The target was [ribosomal protein bS18]-alanine N-acetyltransferase from Neisseriales.

Target sequence: MIAFRAGKPGDVEEMAALEARATAHPWRIGQYRDSLLAGHLCLVMTQDDTVCGQAFAMLVLNEAEILNIAIDPTHQGQGWGRQLLDELLTQLRQFGAHRVFLEVRESNRAARSLYQHRGFVETGLRKHYYPTATGREHAILMEIQL

Starting minibinder sequence: MVTKVAVVLAVLYSDGHKPIGSAGQIKSDNFKLEGDTLIATIEKVPIDLSKYGFARVAMADEKNKQIGRVRRAEVKEVIEKDDYYIVKFKLYEN

Structure prediction before any mutation:
């Protein structure tokens, strides 16, 4: 059973472990704690009470920024990314956001495809924004109107 | 007409290794905007503002209706007073 709930401090270790399995560029565990303390929106997706995805977003008046999104890699490609993103956007609109924006690594084709299929459009680029093992890569800026 | 700014003092990490910190959303009706420079008086919060490299800033009218888009802001200077901070930001379009 897929369900959604607000994230809490007790989830931090599970979320960090999930993201470490899902990407080469995970947040450090302290970033999860800091984001929760900052009051950012934290959405947790569960399967049978086990965390299988999470997202963090920050509201500024009538806009929001997606800060982090991760899906358990054993379930990527099964529509769970879309379900998590749809629920996140629904909650952000309920909190008053009419526009949602984000930054994503140029090389992260899966995430960019997920966002594009949901209706995000590219709005720009930050040169050499993200570190890589051998240098830096660009960030793609994307947004959607709600 | 812009009469307020909403500031979220947050460290959004492009390199993935710096801590995230935020004072939540702070609104101010005491500011001066000239080009890409914003100087705002913001109430004190129980966090160390010298740790923040940037923010997200939005402009609003008296009815809290957003005017324009949220902008990235770099913290250039923080002046601490007894009961408030004066913060100088450089604003970017994204």
């Amino acid at each position: 059973m897929i369900a959604f709930r607000a994230g809490k401090p007790g989830d931090v270790e599970e979320m960090a472990a999930l993201e470490a399995r899902a990407t080469a560029h995970p947040w450090r565990i302290g970033q999860y704690r800091d984001s929760l303390l900052a009051g950012h929106l934290c959405l947790v997706m569960t399967q049978d009470d086990t965390v299988c995805g999470q997202a963090f977003a920050m509201l500024v008046l009538n806009e929001a920024e997606i800060l982090n999104i991760a899906i358990d890699p054993t379930h990527q490609g099964q529509g769970w990314g879309r379900q998590l993103l749809d629920e996140l956007l629904t909650q952000l609109r309920q909190f008053g956001a009419h526009r949602v924006f984000l930054e994503v690594r140029e090389s992260n084709r899966a995430a960019r495809s997920l966002y594009q299929h949901r209706g995000f459009v590219e709005t720009g680029l930050r040169k050499h924004y993200y570190p890589t093992a051998t240098g830096r890569e660009h960030a793609i800026l994307m947004e959607i109107q709600l | 007409m812009v009469t307020k700014v909403a500031v979220v003092l947050a460290v959004l990490y492009s390199d993935g290794h710096k801590p995230i910190g935020s004072a939540g959303q702070i609104k101010s009706d005491n500011f001066k905007l000239e080009g890409d420079t914003l100087i705002a008086t913001i109430e004190k919060v129980p966090i160390d503002l010298s740790k923040y490299g940037f923010a997200r800033v939005a402009m609003a009218d008296e009815k809290n209706k957003q005017i324009g888009r949220v902008r990235r802001a770099e913290v250039k200077e923080v002046i601490e007073k007894d009961d408030y901070y004066i913060v100088k930001f450089k604003l970017y379009e994204n």

Every structure and outcome here was a computer prediction, and none was measured in a laboratory.

The first design combined Ala6Gly and Arg72Glu, and its predicted interface was about as good as that of the starting binder. Gly6 gave up alanine's packing against target Leu61. On another binder strand, Glu72 turned a like-charge encounter with target Arg126 into a salt bridge, but lay near the target's acidic Glu103. Gains and losses may have cancelled, and the starting sequence remained the working design.

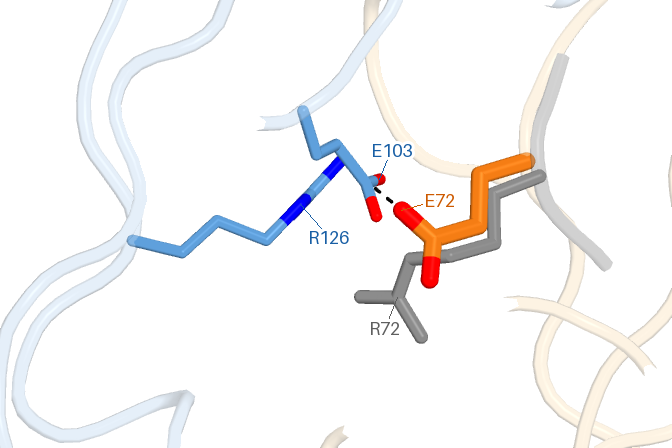
Arg72Glu is shown near target Glu103 and Arg126, with the old side chain gray, the new one orange and target residues blue. Here and below, any dashes link polar atoms that lie close in one sampled model; some don't hold up in repeat predictions, and the text doesn't count them.

After Ala58Glu and Gln66Glu, the binder showed a large loss in predicted affinity. Ala58, on a strand, had rested against target Leu61, while the loop residue Gln66 had hydrogen-bonded to target Glu63 and the backbone of Asn62. The new complex could not be modelled reliably. Placing acids beside a leucine and a glutamate was plausibly unfavorable, though either substitution could have been responsible.

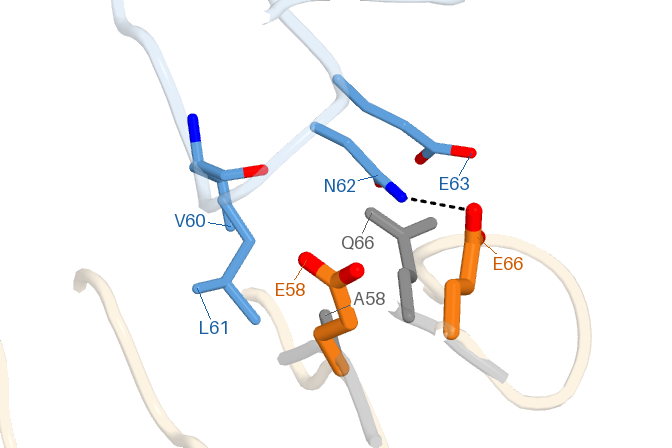
Gln66Glu and Ala58Glu are shown with target Val60, Leu61, Asn62 and Glu63.

With Ser22Thr and Arg69Gly, the modelled grip on the target was far looser than before. Of these two loop residues, Ser22 had only grazed target Ala38 and His40, whereas Arg69 had packed against target Arg99 and formed a salt bridge with Glu143. Glycine could supply neither interaction, which suggested a cause, but there was no trustworthy binding arrangement in which to check it.

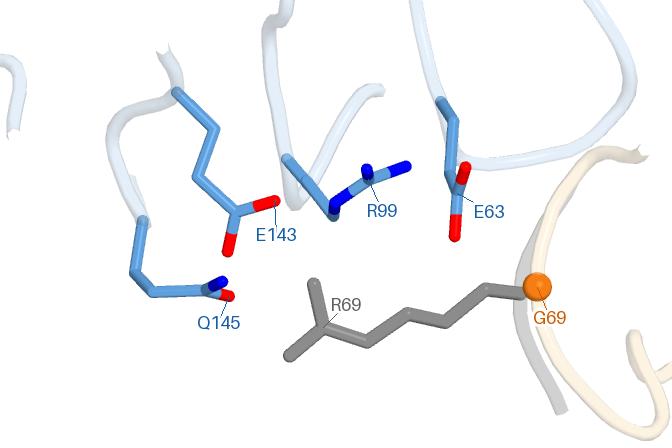
Arg69Gly is shown with target Glu63, Arg99, Glu143 and Gln145.

Swapping in Pro19Val and Arg72Lys left an about equally good predicted binder, and neither was kept. Pro19, on a strand, had made no consistent contact, while valine reached target Asp34, although it had no polar group to offer the carboxylate. Lys72 reproduced both arginine's packing against target Arg126 and the closeness of their positive charges.

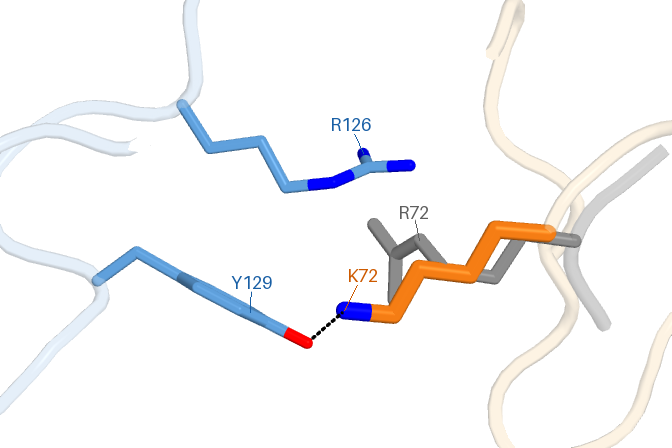
Arg72Lys is shown with target Arg126 and Tyr129.

For predicted binding, Asn94Leu was neutral. The binder's C-terminal asparagine had made a backbone hydrogen bond to target Arg126 and touched Leu141. Leucine packed against target Phe101 instead, and binder Arg69 gained a salt bridge with target Glu63. This looked like an even exchange, and the working design stayed as it was.

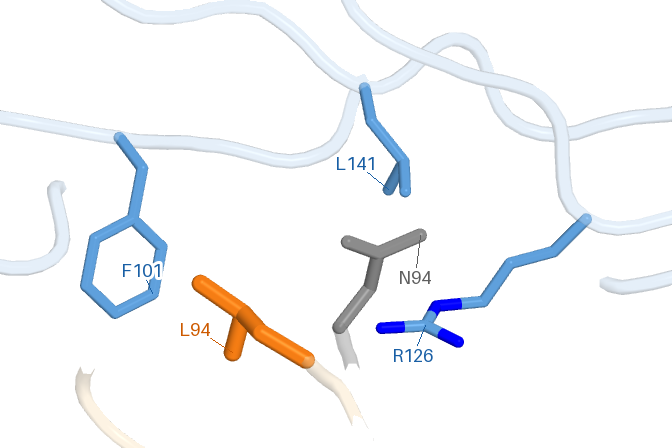
Asn94Leu is shown with target Phe101, Arg126 and Leu141.

There was reason to expect that Pro19Gln with Gly21Ser made binding much stronger. Neither original residue had held a steady contact. Gln19 packed against Gln31 and Asp34 on a target helix and hydrogen-bonded to Asp34, as valine's side chain could not, while Ser21 merely brushed target Ala38. Nearby, binder His17 gained hydrogen bonds to the backbone of target His25 and Pro26, although some packing was lost elsewhere. The new polar contacts probably helped, but the credit belonged to the pair, which became part of the working design.

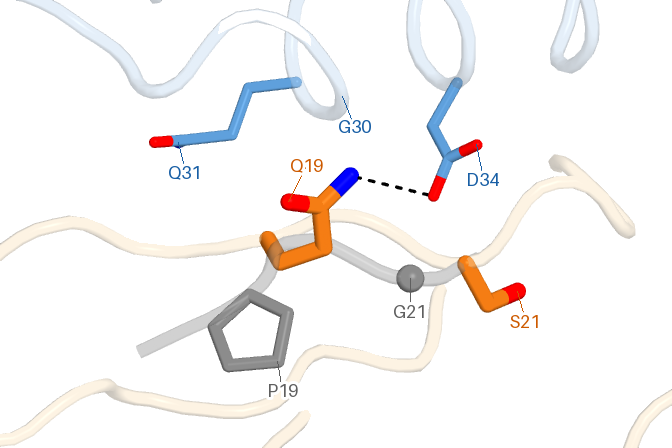
Pro19Gln and Gly21Ser are shown with target Gly30, Gln31 and Asp34, the old binder laid onto the new pose.

The predicted interface for Lys18Tyr was roughly as good as that of the working design. Lys18, on the same strand as Gln19, had formed salt bridges with target Glu65 and Glu103 and a backbone hydrogen bond to Gln31. Tyrosine only skimmed target Gln31 and Tyr129. The contacts did not explain why this loss cost so little. Lysine was retained.

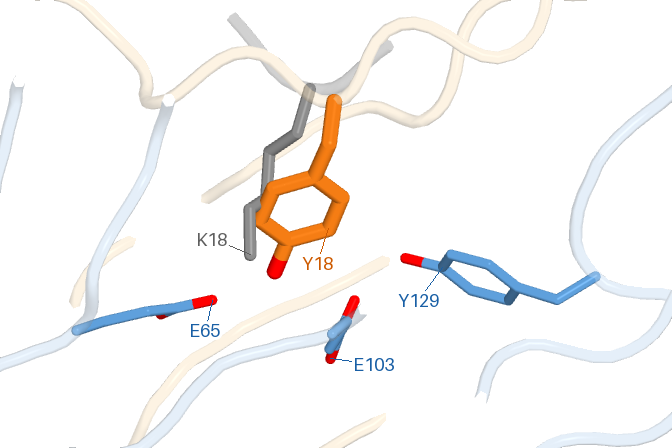
Lys18Tyr is shown with target Glu65, Glu103 and Tyr129.

After Lys18Gln and Val70Tyr, computed affinity fell far below that of the working design. Gln18 lost the salt bridges but hydrogen-bonded to target Tyr129. In a binder loop, Val70 had nestled against target Val60, Glu63 and Phe101; tyrosine gained a hydrogen bond to Glu65 but left Val60. Binder Arg56 also lost its salt bridge with target Glu103. Since removing the charge at position 18 had been tolerated, the bulky ring at 70 was the likelier cause, though it was not tested alone.

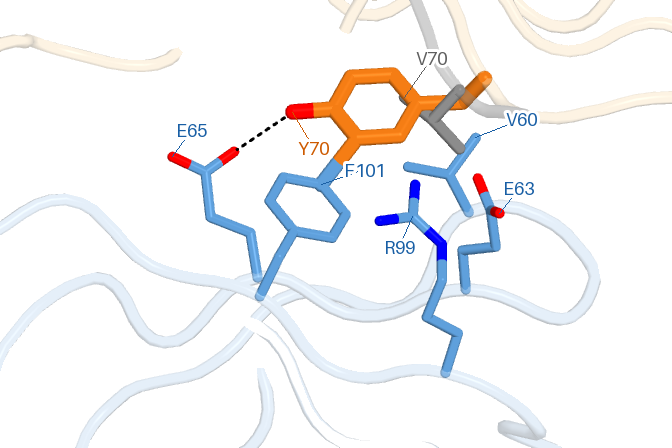
Val70Tyr is shown with target Val60, Glu63, Glu65, Arg99 and Phe101.

The Leu12Met variant's predicted grip was tighter than before. Both side chains packed against target Tyr129 from the binder's first strand, so no new partner accounted for the gain. Methionine's flexible chain and polarizable sulfur may have fitted the aromatic ring better than branched leucine did. Met12 was carried forward.

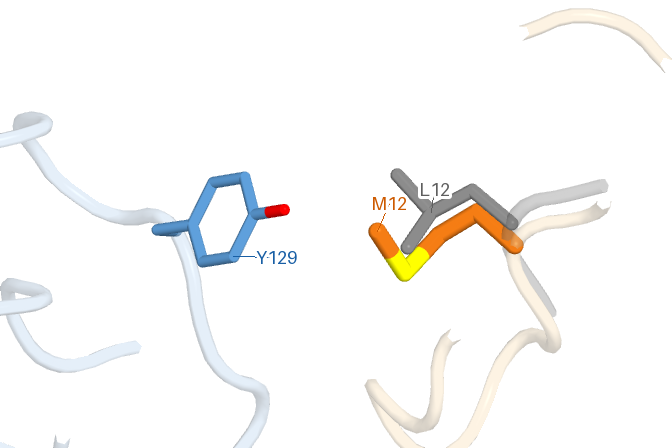
Leu12Met is shown with target Tyr129.

Swapping in Ser14Glu and Tyr92Glu, both in loops, gave a stronger predicted binder. Position 14 stayed in marginal contact with target Pro131. Tyr92 had had no steady partner, but Glu92 formed a salt bridge with target Arg126, against which binder Arg72 stopped packing. Giving that arginine an opposite charge was the most evident explanation, though the substitutions were not separated. Both entered the working design.

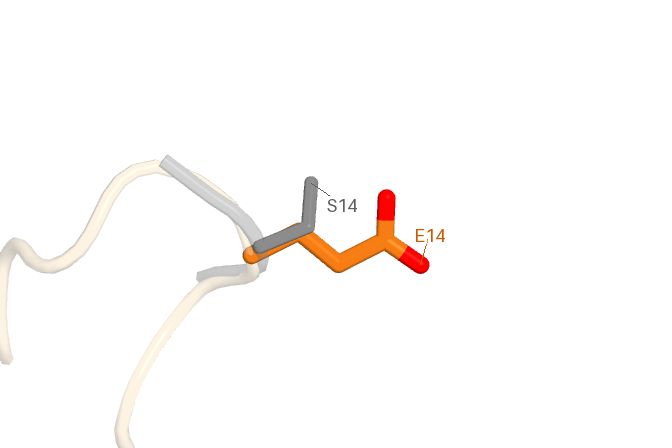
Ser14Glu is shown with no target residue close enough to be drawn.

For modelled binding, Ala60Phe together with Val70Phe was highly detrimental. Ala60, on a strand, had lain at the edge of target Leu61, and Val70 had fitted against target Val60, Glu63 and Phe101. With the two rings, no dependable pose emerged. Crowding was a reasonable guess, consistent with the design carrying Tyr70, but it could have arisen at either position.

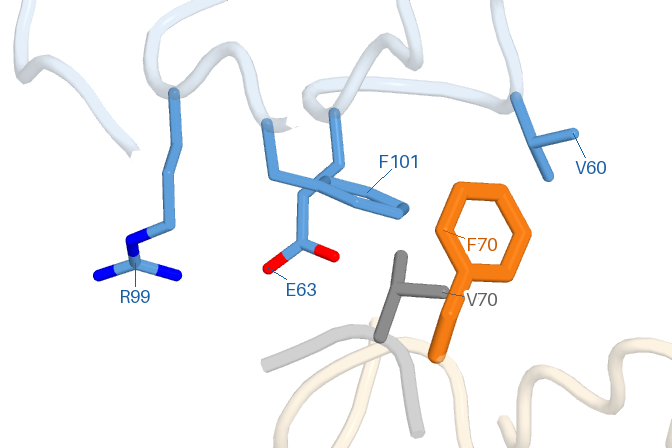
Val70Phe is shown with target Val60, Glu63, Arg99 and Phe101.

Lys27Glu with Arg69Lys was expected to make binding neither stronger nor weaker, and the pair was not adopted. Strand position 27 scarcely reached target Leu61 with either charge. Lys69 preserved the salt bridge with target Glu143 and the packing against Arg99, suggesting that a long, positive side chain was enough there.

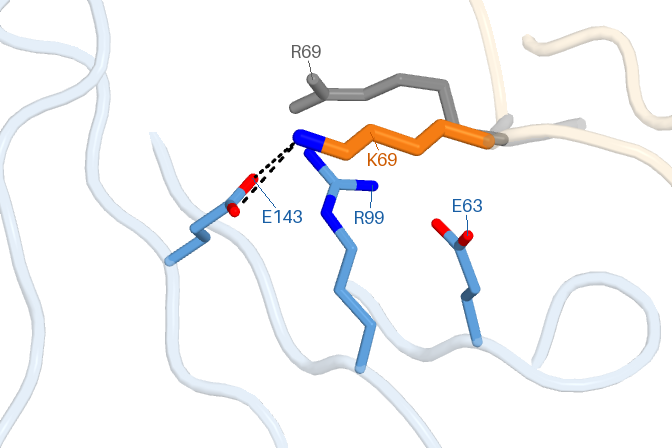
Arg69Lys is shown with target Glu63, Arg99 and Glu143.

The predicted interface for Gly16Asp was far worse than that of the working design. Gly16, on a strand, had lightly touched target Tyr130 and Pro131, whereas aspartate found no steady partner. The binder shifted on the target, and its His17 lost the hydrogen bonds to the backbone of target His25 and Pro26. Glycine's small size or backbone freedom probably allowed its neighbor to sit against that loop.

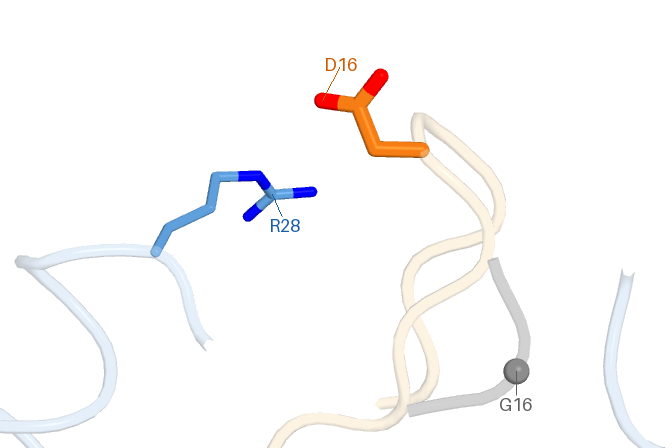
Gly16Asp is shown with target Arg28, the old binder laid onto the new pose.

After Ala60Gly, the binder showed a loss in predicted affinity. Both residues made only glancing contact with target Leu61, so the contacts offered no explanation. Glycine may have loosened the strand that also carried the binder's interface residues Arg56 and Ala58.

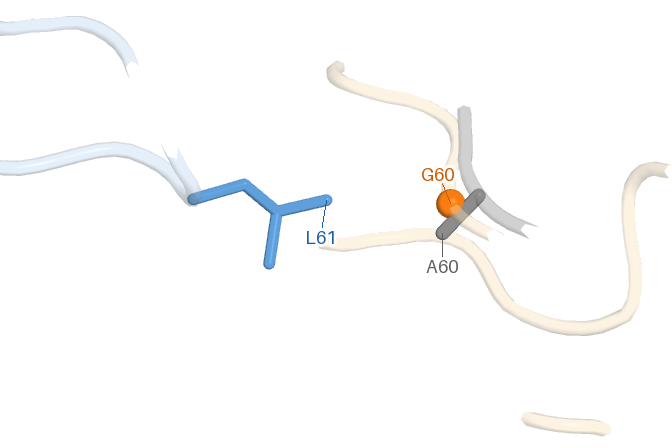
Ala60Gly is shown with target Leu61.

The Arg72Asp variant's computed grip was much looser than before. Aspartate made a salt bridge with target Arg126 but gave up the hydrogen bond that Arg72 by then made to target Tyr129. Binder Gln25 also moved its hydrogen bond from the backbone of target Leu61 to that of Leu59. Glutamate at 72 had been tolerated earlier, alongside Ala6Gly, but that was before binder Glu92 paired with Arg126. A second, shorter acid may have added little there while costing a useful bond.

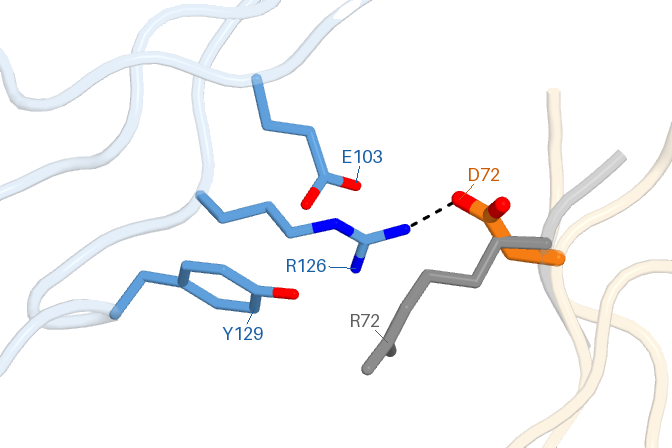
Arg72Asp is shown with target Glu103, Arg126 and Tyr129.

Swapping in Asp15Glu and Arg69Leu left a far weaker predicted binder. In its loop, Asp15 had made a backbone hydrogen bond to target Arg105; glutamate packed against Pro131 instead, and binder His17 lost its hold on target His25. Leu69 touched target Glu63 but could not form the salt bridge with Glu143. This fitted a need for positive charge at 69, although the disturbance around position 15 could also have been responsible.

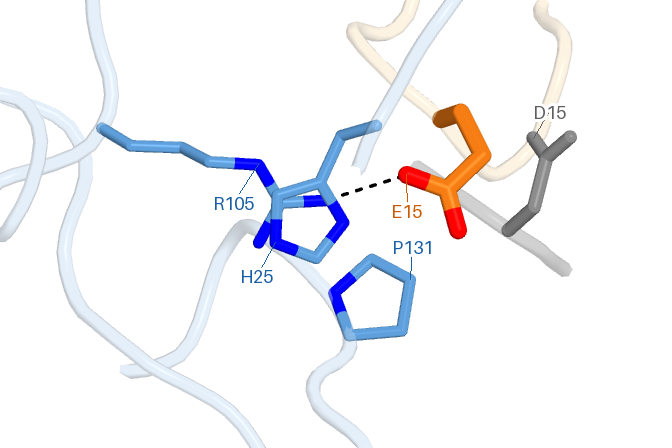
Asp15Glu is shown with target His25, Arg105 and Pro131.

For predicted binding, Arg72Trp was detrimental. Tryptophan packed against target Arg126 and removed the meeting of like charges, but, like aspartate, it lacked the hydrogen bond to target Tyr129. In this working design, that bond seemed to be worth more than relief from repulsion.

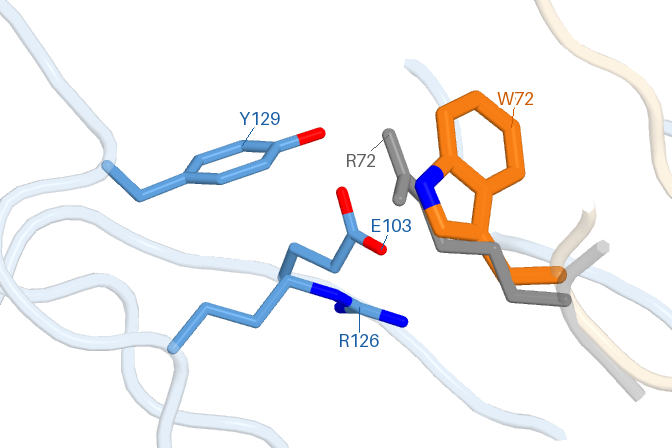
Arg72Trp is shown with target Glu103, Arg126 and Tyr129.

The best design overall carried Leu12Met, Ser14Glu, Pro19Gln, Gly21Ser and Tyr92Glu. Its interface was modelled with confidence, and it was predicted to bind far better than the starting sequence.

Final sequence: MVTKVAVVLAVMYEDGHKQISSAGQIKSDNFKLEGDTLIATIEKVPIDLSKYGFARVAMADEKNKQIGRVRRAEVKEVIEKDDYYIVKFKLEEN

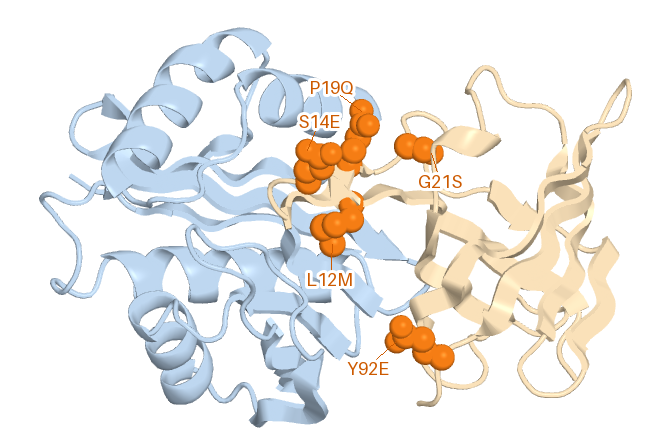
The whole final complex is shown with the target pale blue, the binder pale orange and the side chains that differ from the start as orange spheres.

The predictions favored a binder with hydrogen-bonding side chains at His17 and Gln19, facing the target's His25–Pro26 backbone and Asp34, and with methionine at 12 against target Tyr129. Compact nonpolar residues lined the target's stretch from Met58 to Leu61: binder Ala6, Val8, Ile20, Ala58 and Val70. Beside them, binder Gln25 and Gln66 hydrogen-bonded to the target's Leu61–Glu63 loop.

The favored charges were mostly complementary. Binder Arg56 and Lys18 met target Glu65 and Glu103, though Lys18 was replaceable; arginine or lysine at 69 met target Glu143; and Glu92 met target Arg126. Arg72 was preferred despite lying near Arg126, apparently for its bond to target Tyr129.

On their own, aspartate at binder position 16, glycine at 60, and aspartate or tryptophan at 72 all weakened predicted binding. Less certainly, because they came in paired substitutions, the predictions also argued against aromatic rings at 60 and 70, acids at 58 and 66, a longer acid at 15, and an uncharged residue at 69.